A nanobody against a Verrucomicrobiales carrier domain

A serine sits at the start of a helix, a small polar side chain beside a stretch of methionines and leucines. It marks the site on our target, a carrier domain-containing protein from Verrucomicrobiales.

The target sequence is: MPQAPITPDSVIELLTSEHILEPQEPIAPDTDLFTLGLDSMAMMQLLLQIEERFRLSVSPAEMTRDRFATAGALASFLGEKRRLAA

The starting nanobody is: EVQLVESGGGLVQPGGSLTLSCAASGFNFELSDVAWYRQAPGKKRELVAGIKSDGSIHYMDSVKGRFTISRDNAKNSVYLQMNSLRAEDTAVYYCATFQELVGAGGLETFFLLWGQGTLVTVSS

Predicted structure:
């Protein structure tokens, strides 16, 4: 499968299209995802969708709150992870 | 040793019932959120039900009213009571645990562990 782009917009699209979050308003790249309801269940679902869509496995040791706090931060982390795996 | 062990899977007829168990060891279970996920052949792994450390509960829509999740912190266990089973409930069921940690230097990280899975087959 071709590699999906990793941008704040593609992370936002993943969060909404897979129903990980269901916000009343559009998510911005700097919107705090934990405040929007990125709880433990949503987080575990997000990790599964990251592996499916972006072909990346994120280990527990790599998971920090800052990296998952916004779509922008997550996209930057995943983009760096993909670059380093290349 | 840190682990989650699922049990209770098996073959059952449509309309039947099963109870799945998830036993935890080697970590502070009462601080963890625990969830059941399932993966049917050819499908993505999906959240079925979850129970947080504060006791709040979540179910996916298709199992509401049929499945009940509960926890027993004294036994380090979480249970999934599955009633009115349907063919589409056939899957490998996984227990997963999640906990937010604050390590040295105040860095917030996450602890995540998956069990091995237990097979549920609903077949006439």
């Amino acid at each position: 499968m071709p590699q999906a782009p990793i941008t704040p917009d593609s992370v936002i699209e993943l969060l909404t299209s897979e129903h990980i979050l269901e916000p009343q308003e559009p998510i911005a790249p700097d919107t705090d995802l934990f405040t929007l309801g990125l709880d433990s269940m949503a987080m575990m679902q997000l990790l599964l969708q990251i592996e499916e869509r972006f072909r990346l496995s994120v280990s527990p040791a790599e998971m920090t709150r800052d990296r998952f706090a916004t779509a922008g931060a997550l996209a930057s982390f995943l983009g760096e992870k993909r670059r380093l795996a290349a | 040793e840190v682990q989650l062990v699922e049990s209770g899977g098996g073959l059952v007829q449509p309309g039947g019932s099963l109870t799945l168990s998830c036993a935890a060891s080697g970590f502070n279970f009462e601080l963890s959120d625990v969830a059941w996920y399932r993966q049917a052949p050819g499908k993505k792994r999906e959240l079925v039900a979850g129970i947080k450390s504060d006791g709040s509960i979540h179910y996916m829509d298709s199992v509401k009213g049929r499945f009940t999740i509960s926890r027993d912190n004294a036994k380090n266990s979480v249970y999934l009571q599955m009633n009115s089973l349907r063919a589409e409930d056939t899957a490998v069921y996984y227990c997963a645990t999640f906990q937010e940690l604050v390590g040295a230097g105040g860095l917030e990280t996450f602890f995540l562990l998956w069990g091995q899975g237990t097979l549920v087959t609903v077949s006439s």

Every structure, and every gain or loss in binding, comes from computation and has not been checked by experiment. Residues are numbered sequentially along each chain, without an antibody numbering scheme.

At the start, the binder's D33 hydrogen bonds to that serine, S40, while its framework covers target M41, M44 and L48. CDR3 reaches across target M43 and M63 to R65. Each variant is built on the best design so far, the current lead, and compared with it.

We begin with D33->H/F110->L, which is computed to be strongly unfavorable. In the lead, D33 in CDR1 bonds to target S40, and F110 in CDR3 nestles among target F34, M43, M63, T64 and R65. The variant cannot be placed reliably, so we cannot read its contacts or apportion the blame.

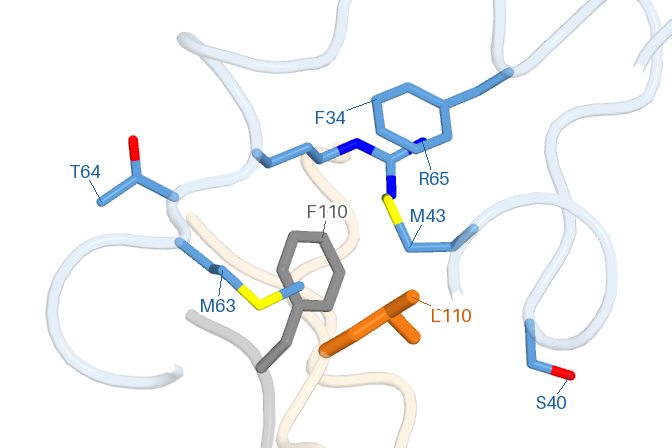
F110->L is overlaid on the earlier pose near target F34, M43 and M63, with the old side chain gray, the new one orange and target residues blue. The close-ups each come from a single predicted structure, whose polar contacts are dashed; the text counts only contacts that most of the models share.

For I51->Y, in CDR2, the computed effect is neutral. Isoleucine only grazes target M41, and tyrosine finds no lasting contact, so the extra bulk seems to go unused. We keep the starting design.

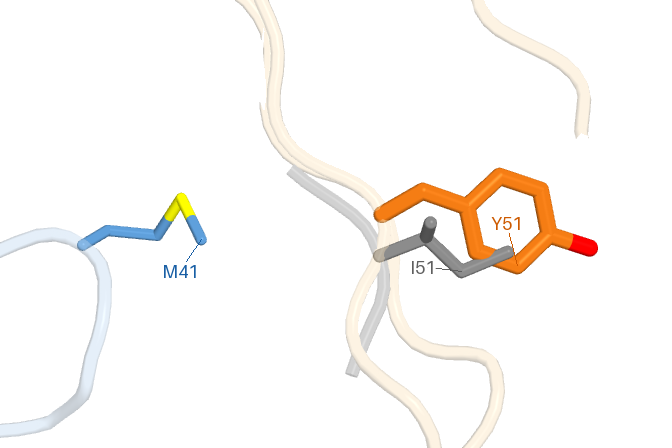
I51->Y is shown with target M41.

T109->R/L112->Y, both in CDR3, is computed to be favorable and becomes the current lead. Position 109 stays at the fringe. Where leucine met target M44, tyrosine also reaches L47, P60 and M63, and hydrogen bonds to the backbone of V58. Binder W114 gains contact with M44 too. A ring with a polar tip plausibly suits this greasy patch, though the two replacements are not separated.

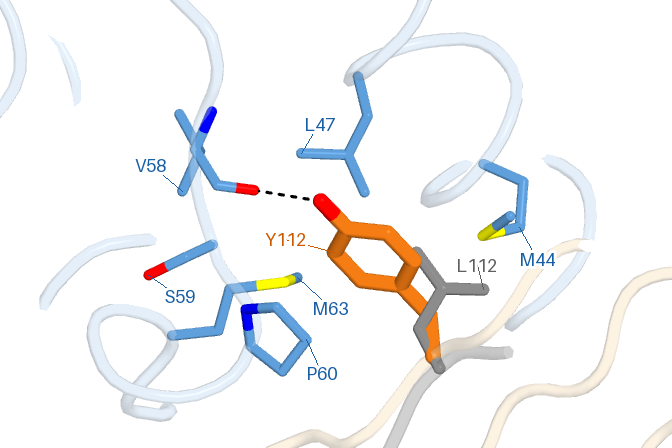
L112->Y appears among target M44, L47, V58, P60 and M63.

Next, D33->H/E108->N is computed to be highly unfavorable. Histidine still touches target S40 but loses the hydrogen bond. In CDR3, asparagine gives up both the salt bridge and the backbone hydrogen bond that E108 made with target R65. Either set of losses could be responsible.

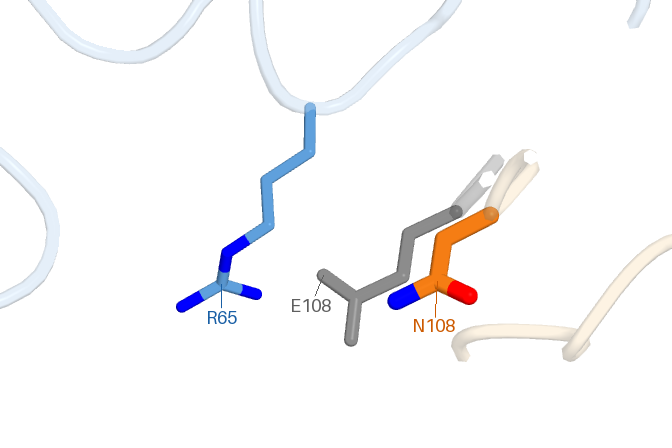
E108->N is drawn beside target R65.

With V34->M/K52->Y, the computed change is favorable, and both replacements go forward. Binder residue 34 only brushes target M41 in either form. In CDR2, tyrosine trades lysine's salt bridge to target D39 for a hydrogen bond and still lies against D39 and M41, while binder A35 gains contact with M41. The ring may suit this mixed surface, or the new methionine may help indirectly.

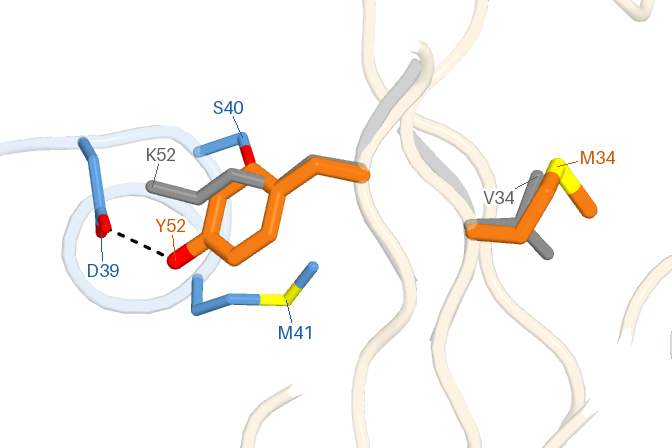
K52->Y and V34->M are shown with target D39, S40 and M41.

M34->V/Y112->F is computed to be unfavorable. Phenylalanine keeps the hydrophobic neighbors of position 112 but has no hydroxyl to offer the backbone of target V58. That is a plausible cost, although undoing the replacement at binder 34 may also matter.

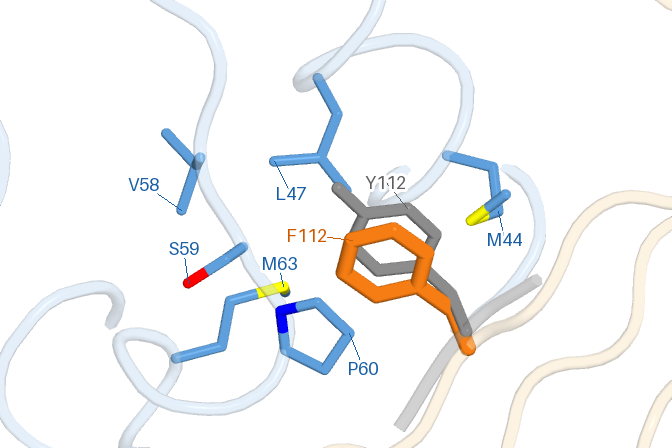
Y112->F is seen against target M44, L47, V58 and P60.

The pair Y52->I/F98->Y is computed to be unfavorable by a wide margin. Isoleucine loses the bond to target D39 and scarcely reaches M41. In CDR3, Y98 keeps the contacts with target S40, M43 and M44, but brings a hydroxyl into largely nonpolar surroundings. Bonds from binder Y37 and F110 to the target backbone also vanish, suggesting a wider disturbance.

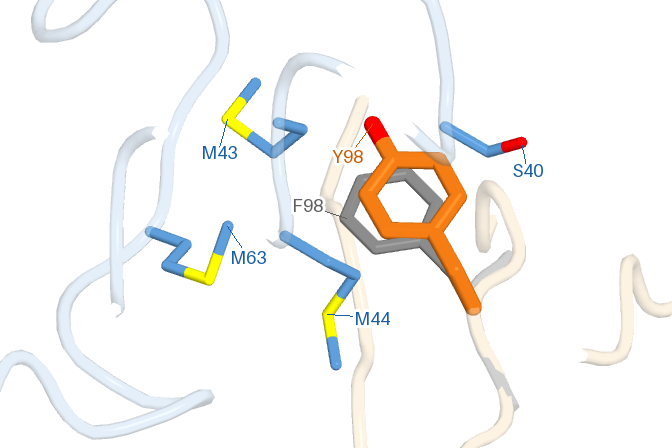
F98->Y is shown with target S40, M43, M44 and M63.

N28->T/F98->L is computed to make little difference, and the lead stands. Binder residue 28 makes no stable contact, and leucine meets the same target residues as phenylalanine. Elsewhere, gains and losses may cancel: binder R109 bonds to the backbone of target A61, for instance, while binder K44 loses its salt bridge to target E18.

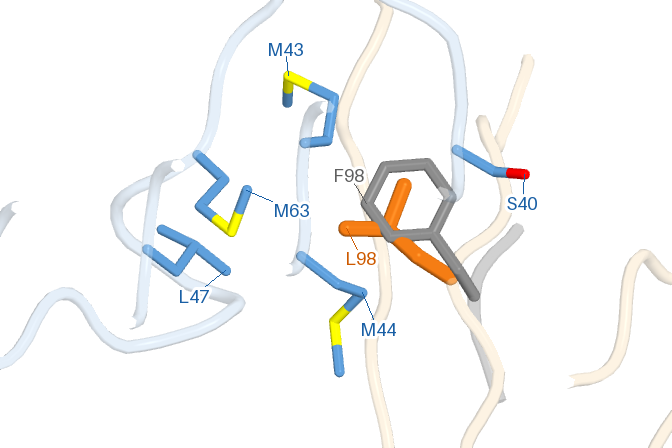
F98->L appears beside target S40, M43 and M44.

For R109->I/Y112->F, the computed outcome is unfavorable. Isoleucine loosens the contact that arginine had with target T64. Phenylalanine stays on target M44 and L47 but loses P60, M63 and the bond to V58, and binder W114 leaves M44. Both replacements could contribute.

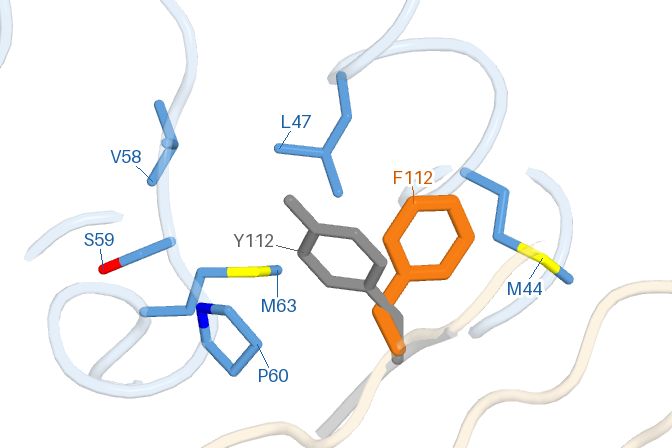
Y112->F is drawn with target M44, L47, V58, P60 and M63.

F98->H/L107->S is computed to be unfavorable. Histidine retains target S40, M43 and M44 as neighbors, but its polar ring may be a poor partner for methionines. Serine gives up a faint contact with target D66, and the binder's framework loses some packing against target M44 and E52.

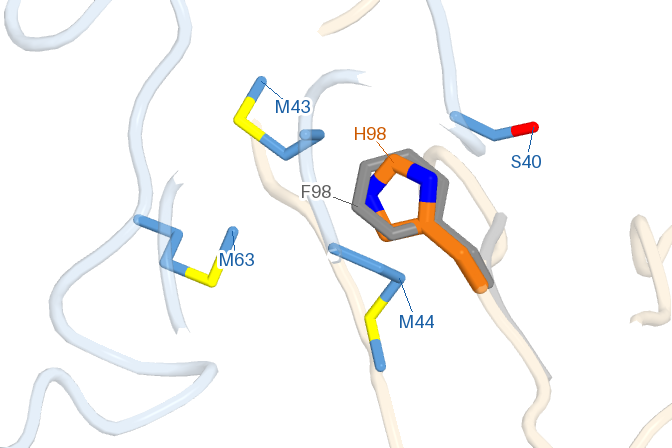
F98->H is seen among target S40, M43, M44 and M63.

The single replacement L107->I is computed to be favorable, giving a new lead. Leucine only skimmed target D66, whereas isoleucine rests against T64, and binder R109 gains a hydrogen bond to the backbone of target A61. The two side chains are isomers, so branching closer to the backbone probably helps seat this part of CDR3.

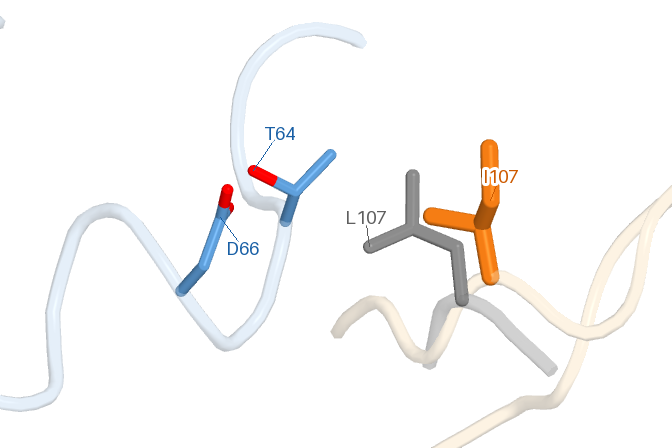
L107->I is shown with target T64 and D66.

Now take R109->G/Y112->K, computed to be sharply unfavorable. The bonds to the backbones of target A61 and V58 disappear, and lysine loses target M44 while bringing a charge to a hydrophobic patch. Binder E108 and F110 also lose their backbone pairing with target R65 and M63, perhaps because glycine loosens the loop.

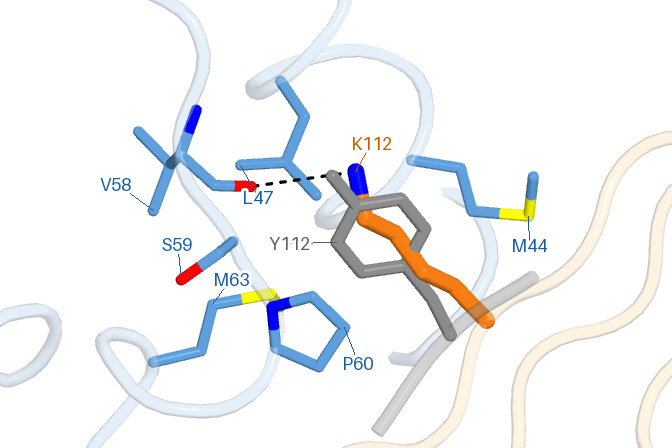
Y112->K appears with target M44, L47, V58, P60 and M63.

The computed effect of E100->P/Y112->F is strongly unfavorable. Proline removes the salt bridge from binder 100 to target R65 and may constrain CDR3 awkwardly. Phenylalanine keeps its nonpolar contacts but again lacks the bond to target V58.

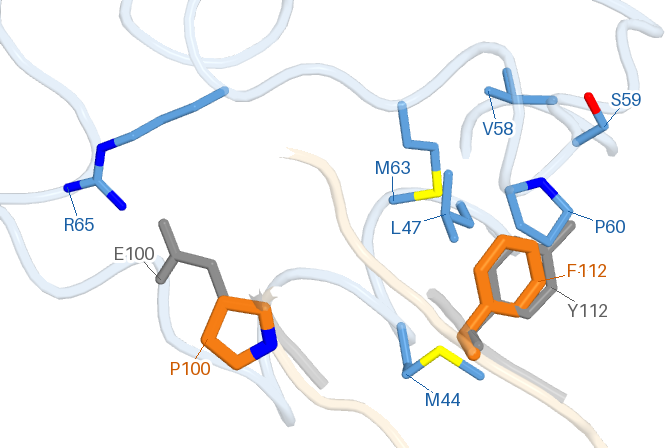
Y112->F and E100->P are shown with target M44, V58, P60 and R65.

R109->T/Y112->F is computed to be markedly unfavorable. Threonine, the original residue, does not keep the bond to target A61, and phenylalanine loses both target M44 and the V58 bond. Suspicion is gathering on the missing hydroxyl, but so far another replacement has always accompanied it.

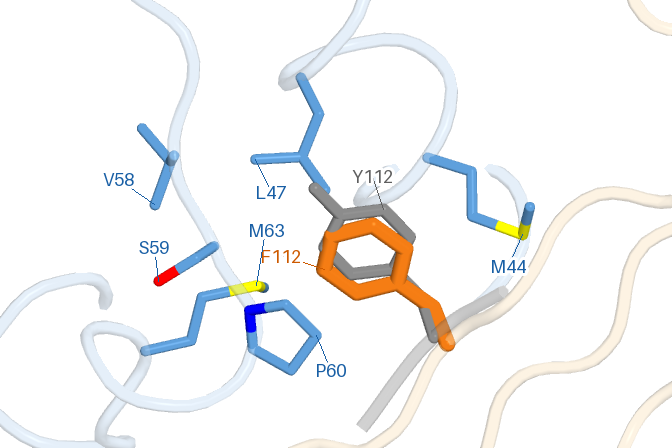
Y112->F is drawn near target M44, V58, S59 and P60.

With F98->L/G103->D, the result is computed to be favorable, and both join the current lead. Leucine keeps target S40, M43 and M44 as neighbors, binder 103 has no stable contact in either form, and some packing on target M41 and P60 is lost elsewhere. The contacts do not explain this gain. The same leucine appeared earlier in a neutral pair on a different lead, so neither replacement can claim the credit.

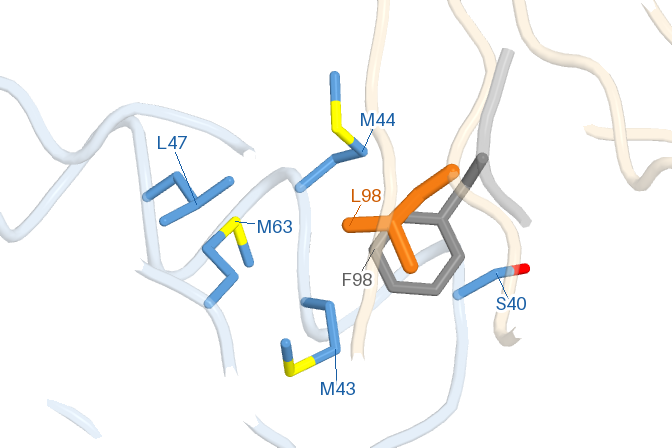
F98->L is seen with target S40, M43, M44, L47 and M63.

G50->K/E100->M is computed to be unfavorable. Lysine in CDR2 adds contact with target M41, but methionine cannot form the salt bridge to target R65. Binder E108 loses its own bridge to R65, and Y112 slips off target M44. The lost charge pairing may outweigh the added packing.

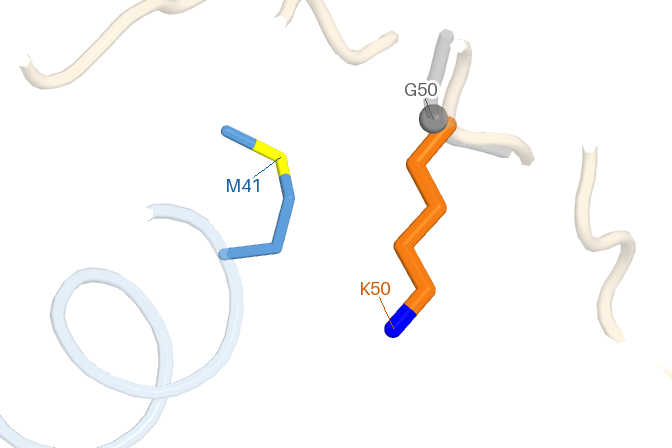
G50->K is shown beside target M41.

On its own, Y112->F is computed to be strongly unfavorable. The ring still touches target L47, S59, P60 and M63, but the V58 hydrogen bond and the M44 contact go. Binder L98 and W114 also lose target M43 and M44, respectively. This variant isolates the hydroxyl, whose bond probably helps hold the ring and its neighbors in place.

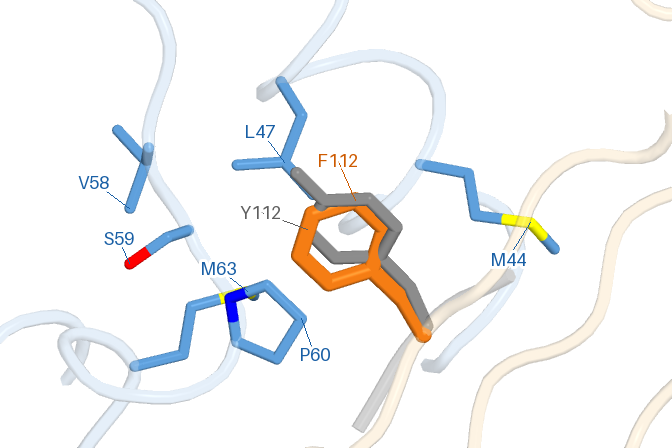
Y112->F appears among target M44, L47, V58, S59, P60 and M63.

E108->Q/F110->Q is computed to be heavily unfavorable. Both positions keep their backbone hydrogen bonds, but Q108 loses the salt bridge to target R65, and Q110 loses contact with target F34, M43 and R65. Backbone pairing alone seems insufficient, though we cannot separate the lost charge from the lost ring.

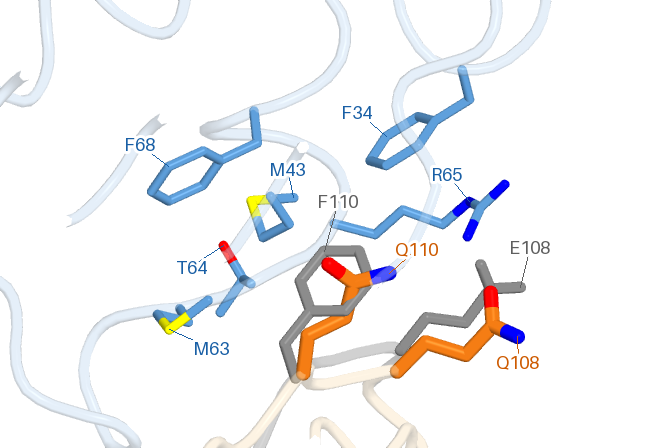
F110->Q and E108->Q are drawn with target F34, M43, M63 and R65.

The best design overall carries V34->M/K52->Y/F98->L/G103->D/L107->I/T109->R/L112->Y. It is predicted to bind far better than the start, with a confidently modelled interface.

Its sequence is: EVQLVESGGGLVQPGGSLTLSCAASGFNFELSDMAWYRQAPGKKRELVAGIYSDGSIHYMDSVKGRFTISRDNAKNSVYLQMNSLRAEDTAVYYCATLQELVDAGGIERFFYLWGQGTLVTVSS

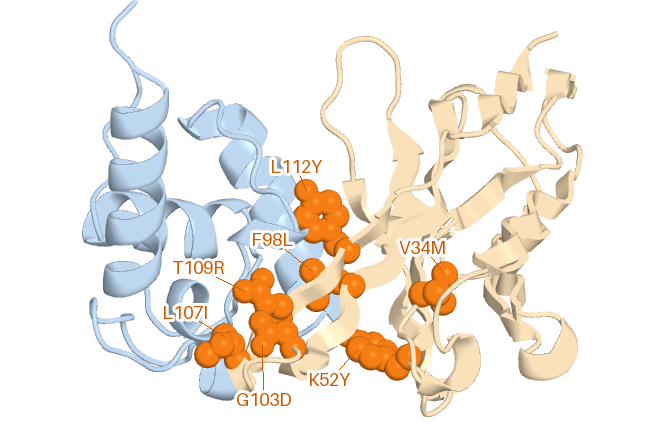
The final complex shows the target in pale blue and the binder in pale orange, with side chains that differ from the start as orange spheres.

So what does this target want from a binder? The predictions favor hydrophobic cover for its methionines, held in place by polar bonds. The clearest preference is tyrosine at binder 112, with its ring on target M44, L47, P60 and M63 and its hydroxyl on the V58 backbone. Isoleucine at 107, against target T64, is also supported by a single replacement.

The other preferences come from paired replacements and are less certain. The predictions favor phenylalanine at binder 110, leucine or phenylalanine at 98, and acidic side chains at 100 and 108 around target R65. They also favor hydrogen bonds from binder D33, Y52 and R109 to target S40, D39 and A61, respectively. Framework Y37, R45 and W114 cover target L48 but remain untested. The changes to avoid, by these predictions, are removing the hydroxyl at 112, putting polar or charged groups against the methionine patch, and neutralizing the partners of R65.